Nanobody variants against a bacterial calcium-binding protein

Target, a bacterial calcium-binding protein or one domain of it: MGMLGKAELEAMIDEATVDAYNEDEQLTGLLTMLQENLDVPFTTAVLGVEVTVRGVDLTPGGQIVALCSRGSIRQSIEILELPLPTPAPEGAEWIDAYRHWAG

Starting nanobody (VHH): QVQLVESGGGMVQPGGSLRLSCAASGFTFSDYWMAWVRRAPGKGPEWVSTIGLMGYNTYYADSVKGRFTISRDNAKNTLYLQMNSLKPEDTALYYCARAKEGWAPYDDIDSFYWGQGTQVTVSS

Backbone model:
Amino acid sequence: MGMLGKAELEAMIDEATVDAYNEDEQLTGLLTMLQENLDVPFTTAVLGVEVTVRGVDLTPGGQIVALCSRGSIRQSIEILELPLPTPAPEGAEWIDAYRHWAG
Amino acid sequence: QVQLVESGGGMVQPGGSLRLSCAASGFTFSDYWMAWVRRAPGKGPEWVSTIGLMGYNTYYADSVKGRFTISRDNAKNTLYLQMNSLKPEDTALYYCARAKEGWAPYDDIDSFYWGQGTQVTVSS
Repeated sequence: MGMLGKAELEAMIDEATVDAYNEDEQLTGLLTMLQENLDVPFTTAVLGVEVTVRGVDLTPGGQIVALCSRGSIRQSIEILELPLPTPAPEGAEWIDAYRHWAG
Repeated sequence: QVQLVESGGGMVQPGGSLRLSCAASGFTFSDYWMAWVRRAPGKGPEWVSTIGLMGYNTYYADSVKGRFTISRDNAKNTLYLQMNSLKPEDTALYYCARAKEGWAPYDDIDSFYWGQGTQVTVSS
């Protein structure tokens, strides 16, 4: 998943931000690509604990988060900090594009 | 402490419009997913719509898609429901709701705290 080159990631970012006038709109574009393309739900392990990722959202602080659950427990984890399973879910390349955009 | 106060209900003819508001206090509004739930006379509760933290995630029950629009204003701590093309079947007590733990499955009404409700009546 993290094997895409700079040119490929930059093309994805260009697609996600085609109508964006500022950094906030660029972030919203990347959120939209994750919402449309990341195959949820999927499971992954965080600190040895299995959680289910059920979607993504944007926080007031400007971070894209994964919406995680384990039973009745709900937690949001910054998506750039989220360990990915092997194999990665379809659409996970958009996490790589977001990481490249964030720098 | 946590308060959800709905307003904007009333009587309207079929085909009419109403805008519901929910004033929230006692918590950091922008940290929570919000929803609308309704209860029609003689029926159990029905999920209507849910909105994510900044308004980019929105979800609608099939019965209201295309007619209702959920929105939020985080600067004013207010949740809204714009209801257009109202039908008699929309007659219900409408509750503002906040996710218990920040977010919830969008249609899982038991994972939300509900307000007191505002009555919407659609009749000729």

The target site comprised a helical face (Thr28 to Gln35) and adjoining strands and loops (Arg54 to Pro60, Val65 to Ser76). Residues are numbered sequentially along each chain, not by an antibody scheme. All structures and outcomes were computed, and none was measured experimentally. Each design was made from and compared with the baseline, the best design so far, initially the starting nanobody.

1. L53E+E101Q. Binder Leu53 in CDR2 lay against target Asp57 and Thr59, its backbone hydrogen-bonding to Asp57, while Glu101 in CDR3 rested on target Arg74. Predicted binding was much weaker. No reliable complex emerged, possibly because Glu53 put a negative charge beside target Asp57, although the two edits were not separated.

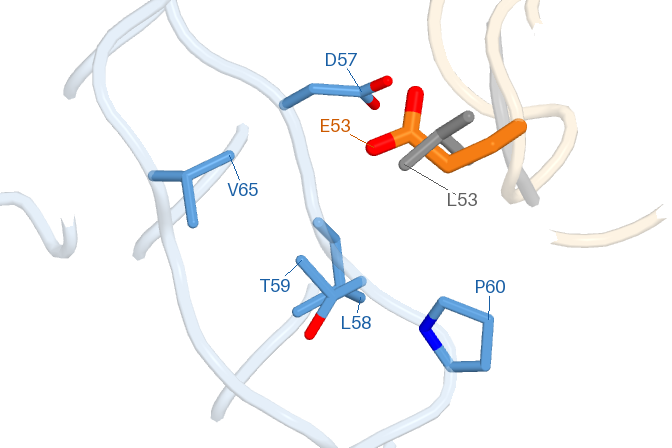
L53E laid onto the baseline pose near target Asp57, Thr59 and Val65, with the old side chain gray, the new one orange and target residues blue. Throughout, dashed lines are the polar contacts of just the one model drawn; the text follows the consensus of the predictions, so the two can differ.

2. Y56F. Binder Tyr56 in CDR2 touched target Thr28, Leu31 and Leu58. Predicted binding was essentially unchanged, and the baseline was kept. Phe56 met the same residues, suggesting that the hydroxyl added little on this largely nonpolar patch.

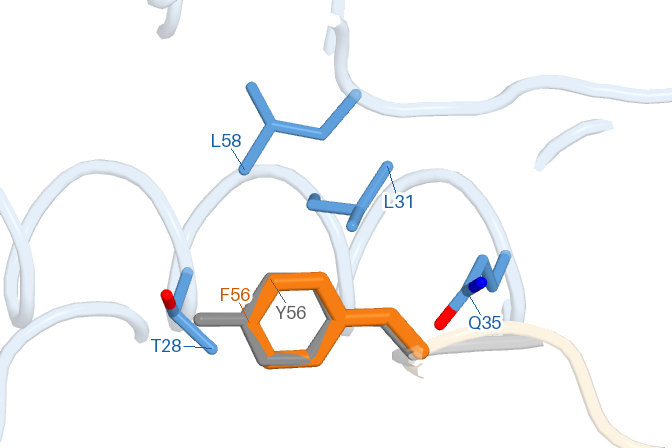
Y56F beside target Thr28, Leu31, Gln35 and Leu58.

3. S30M+A104H. Binder Ser30 in CDR1 only grazed target Pro60, as Ala104 in CDR3 did target Arg74. The design was a far poorer predicted binder. It could not be placed with confidence; either larger side chain may have crowded the interface, but the slight original contacts offered no clear explanation.

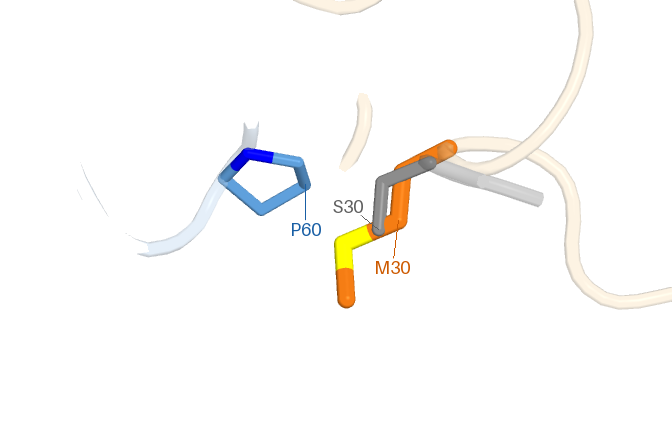
S30M beside target Pro60.

4. L53Y. Binder Leu53 contacted target Asp57 and Thr59. Predicted binding became much stronger, and this design became the baseline. Tyr53 kept the backbone hydrogen bond and packing with target Asp57 and added a hydrogen bond to target Ser76. Its long, flat side chain probably covered the strand surface better than the branched leucine.

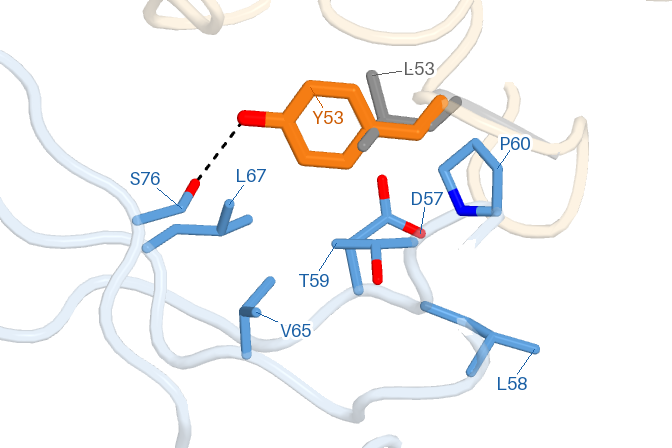
L53Y among target Asp57, Thr59, Val65 and Ser76.

5. Y53R. Binder Tyr53 spanned target Asp57 and Ser76. The edit sharply weakened predicted binding. No dependable pose was found, although arginine could in principle pair with aspartate. A flexible, charged chain was apparently no substitute for the ring.

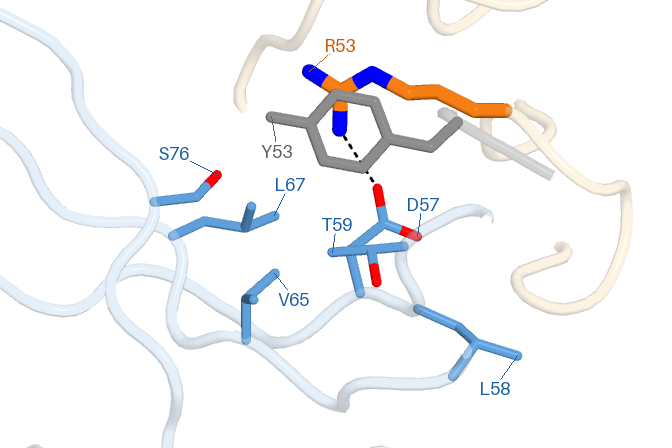
Y53R among target Asp57, Val65 and Ser76.

6. W33S+Y53R. Binder Trp33 in CDR1 hydrogen-bonded to target Asp57 and leaned on Leu67, while binder Tyr53 engaged target Asp57 and Ser76. A much poorer predicted binder resulted, with no well-defined complex. Y53R alone had done the same, so the effect of shrinking Trp33 could not be judged.

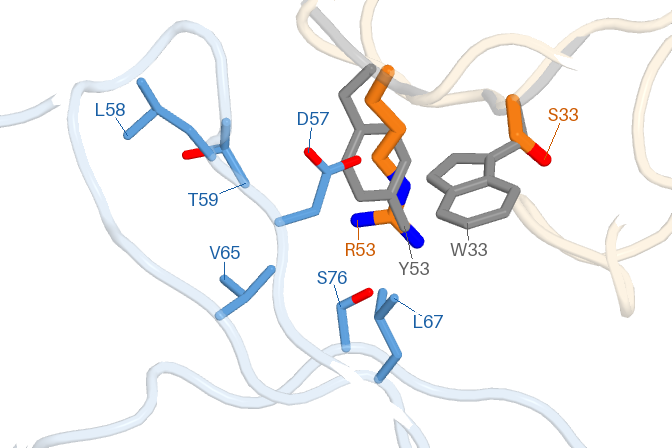
W33S+Y53R laid onto the baseline pose near target Asp57, Leu67 and Ser76.

7. Y53I+Y56H. Binder Tyr53 met target Asp57 and Ser76; binder Tyr56 covered target Thr28, Leu31 and Leu58, its backbone now hydrogen-bonding to Gln35. Predicted binding was far weaker, and the nanobody's position was uncertain. Branched isoleucine may have fitted the strands badly, though the more polar His56 could also have contributed.

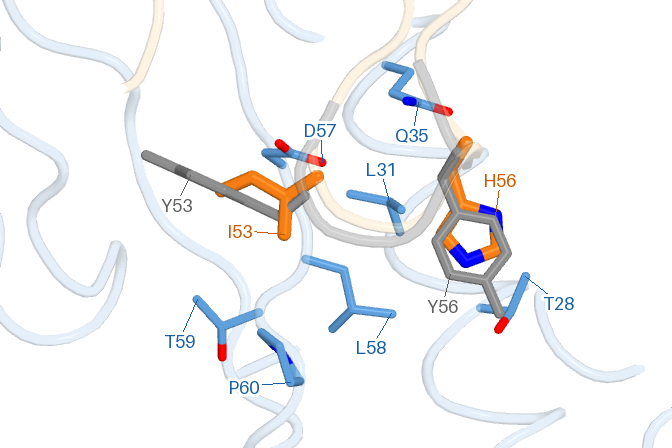
Y53I+Y56H near target Thr28, Leu31, Gln35 and Asp57.

8. S30V+Y56L. In the baseline, binder Ser30 sat against target Pro60, and binder Tyr56 against target Thr28, Leu31 and Leu58. The pair gave a poorer predicted binder. Val30 and Leu56 retained that packing, but hydrogen bonds were lost from the backbone of binder residue 56 to target Gln35 and from binder Trp103 to the backbone of target Cys68. This suggested a small shift in pose, attributable to either edit.

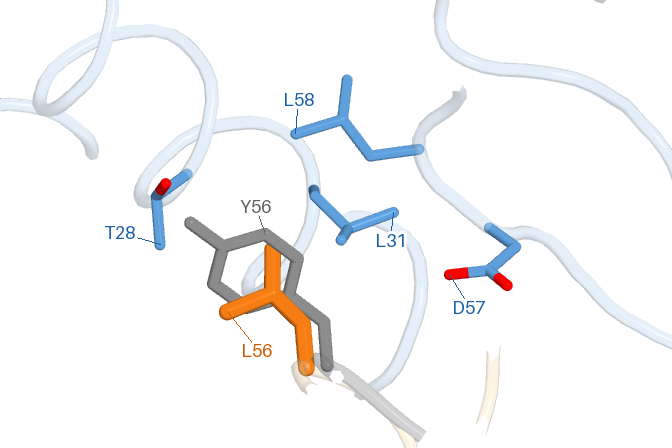
Y56L beside target Thr28, Leu31 and Leu58.

9. N57D+E101V. Binder Asn57 in CDR2 hydrogen-bonded to target Gln35, Asp57 and the Val56 backbone, and binder Glu101 to the backbone of target Arg74. Predicted binding weakened greatly, leaving no trustworthy pose. An aspartate side chain lacks the amide's hydrogen-bond donor and would repel target Asp57, making N57D the likelier cause, although it was not tested alone.

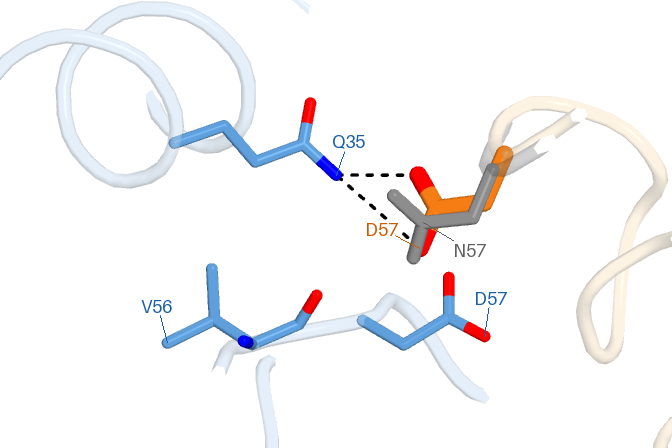
Binder edit N57D beside target Gln35, Val56 and Asp57.

10. Y53H. Binder Tyr53 rested on target Asp57 and reached Ser76. The histidine design was a far poorer predicted binder. Its complex could not be modelled reliably, implying that a smaller, more polar ring was insufficient despite being aromatic.

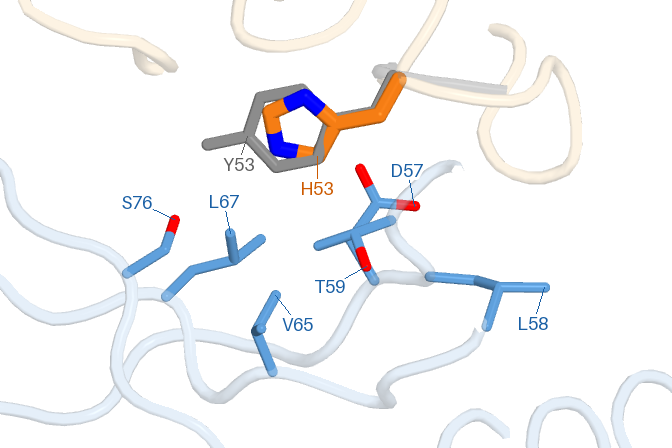
Y53H among target Asp57, Val65 and Ser76.

11. S30R+Y53R. Binder Ser30 touched target Pro60, and binder Tyr53 touched target Asp57 and Ser76. Predicted binding was much weaker, with no credible pose. Y53R sufficed to explain this, so little could be inferred about Arg30.

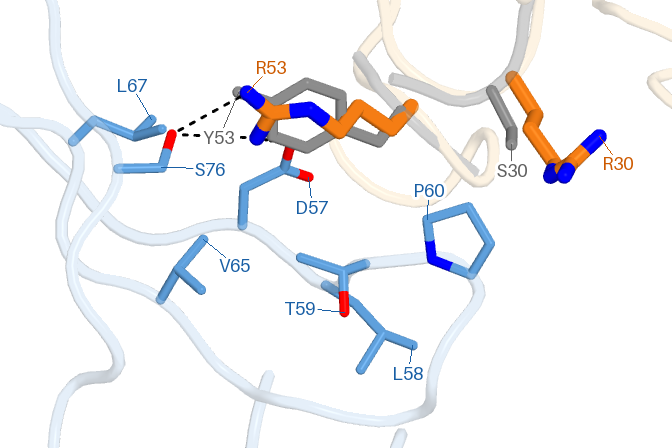
S30R+Y53R near target Asp57, Pro60 and Ser76.

12. S30D. Binder Ser30 abutted target Pro60. The edit made no appreciable difference to predicted binding and was not carried forward. Asp30 kept the contact, so this position appeared to tolerate a short acidic side chain.

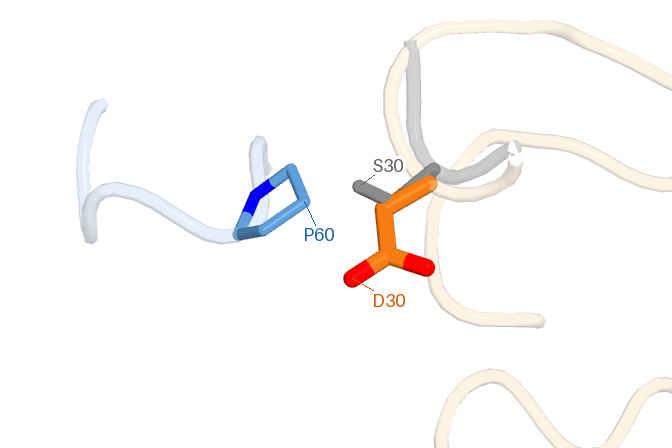
S30D beside target Pro60.

13. Y56N+E101R. Binder Tyr56 contacted target Thr28, Leu31, Gln35 and Leu58, and binder Glu101 hydrogen-bonded to the target Arg74 backbone. Predicted binding was comparable, and the baseline stood. Asn56 touched only target Leu31, while Arg101 lay against target Arg74. Neither original side chain seemed essential, although one edit may have offset the other.

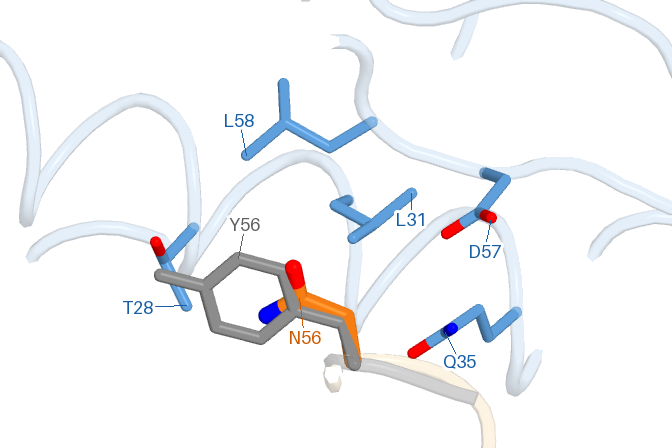
Y56N beside target Thr28, Leu31, Gln35 and Leu58.

14. Y53F+E101Y. Binder Tyr53 hydrogen-bonded to target Asp57 and Ser76, and binder Glu101 to the target Arg74 backbone. Predicted binding stayed about level, and neither edit was retained. Phe53 kept the target Asp57 contacts without the Ser76 bond, and Tyr101 rested on target Arg74. Unless Tyr101 compensated, the six-membered ring at binder position 53 probably mattered more than its hydroxyl.

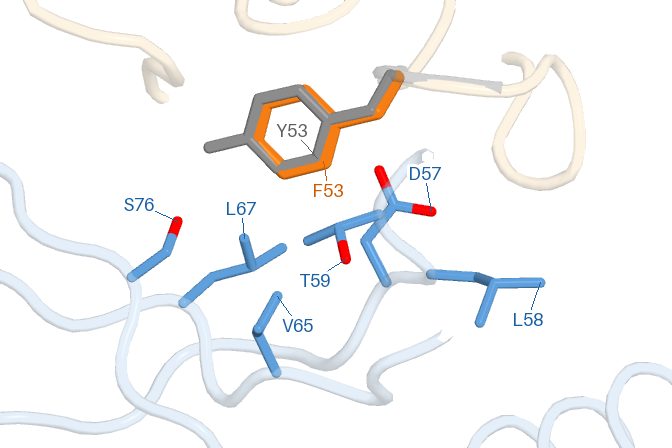
Y53F among target Asp57, Val65 and Ser76.

15. S30T+W33Y. Binder Ser30 touched target Pro60, while binder Trp33 hydrogen-bonded to target Asp57 and contacted Leu67. The design was a better predicted binder and became the baseline. Thr30 stayed on target Pro60; Tyr33 preserved the tryptophan's contacts and also packed against target Asp57. Elsewhere, binder Asp108 formed a salt bridge with target Arg74. The smaller ring may have allowed a closer fit, but neither edit was isolated.

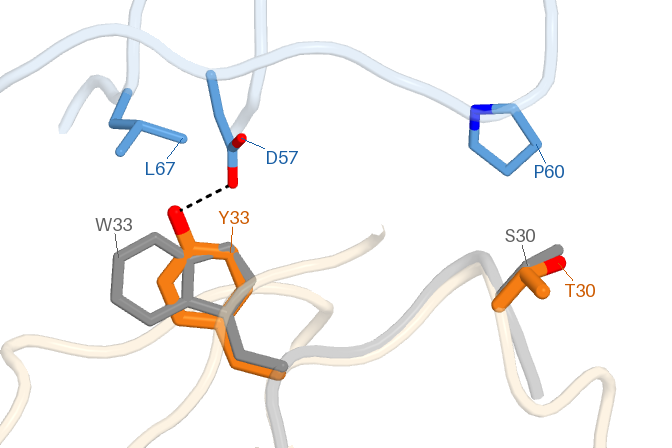
S30T+W33Y near target Asp57, Pro60 and Leu67.

16. M54A+K100R. Binder Met54 in CDR2 lay on target Thr59 and Pro60, whereas Lys100 in CDR3 had no persistent target contact. Predicted binding was stronger, and both edits entered the baseline. Ala54 kept the methionine's partners, and Arg100 made no lasting contact. Binder Tyr53 now also packed against target Ser76, and binder Asn57 against target Asp57, while the binder's Asp108 salt bridge disappeared. Trimming methionine may have let CDR2 settle closer, although an indirect effect of Arg100 remained possible.

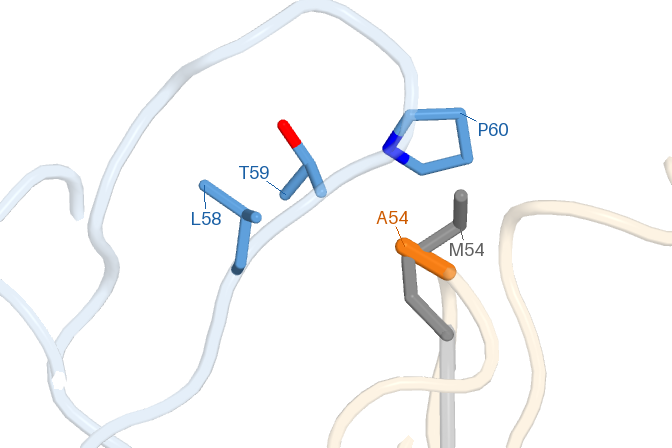
M54A beside target Leu58, Thr59 and Pro60.

17. Y53L. Binder Tyr53 by now covered target Asp57, Thr59, Val65 and Ser76, hydrogen-bonding to the last. Restoring leucine gave weaker predicted binding. Leu53 only touched target Thr59 and made a backbone hydrogen bond to Asp57, consistent with its being too short to span the strands.

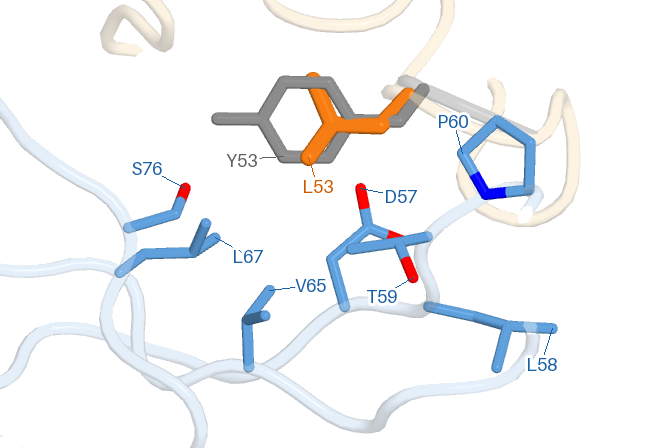
Y53L among target Asp57, Thr59, Val65 and Ser76.

Design 16 (S30T+W33Y+L53Y+M54A+K100R relative to the start) was the best overall, a far better predicted binder than the starting nanobody, with a confidently modelled interface.

Its sequence: QVQLVESGGGMVQPGGSLRLSCAASGFTFTDYYMAWVRRAPGKGPEWVSTIGYAGYNTYYADSVKGRFTISRDNAKNTLYLQMNSLKPEDTALYYCARAREGWAPYDDIDSFYWGQGTQVTVSS

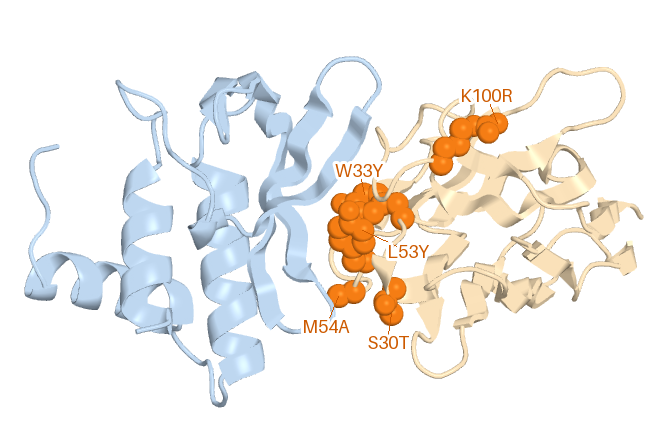
The final complex, with the target pale blue, the binder pale orange and side chains differing from the start as orange spheres.

Overall, the predictions favored a binder that surrounded target Asp57 with uncharged partners at positions 33, 53 and 57. The clearest preference was for a six-membered aromatic ring at binder position 53, tyrosine or probably phenylalanine, lying across the strands toward target Ser76. Asparagine at binder position 57 linked the helix and strand through hydrogen bonds. Thr30 with Tyr33, and Ala54 with Arg100, were favored as pairs. Binder Trp103 and Pro105, never varied, covered the region around target Arg74. Binder positions 56 and 101 appeared more permissive, although Leu56 with Val30 was disfavored.

The predictions argued against arginine, histidine or leucine at binder position 53. On the weaker evidence of paired edits, they also disfavored glutamate or isoleucine there, an acidic residue at binder position 57, and the added bulk of Met30 with His104.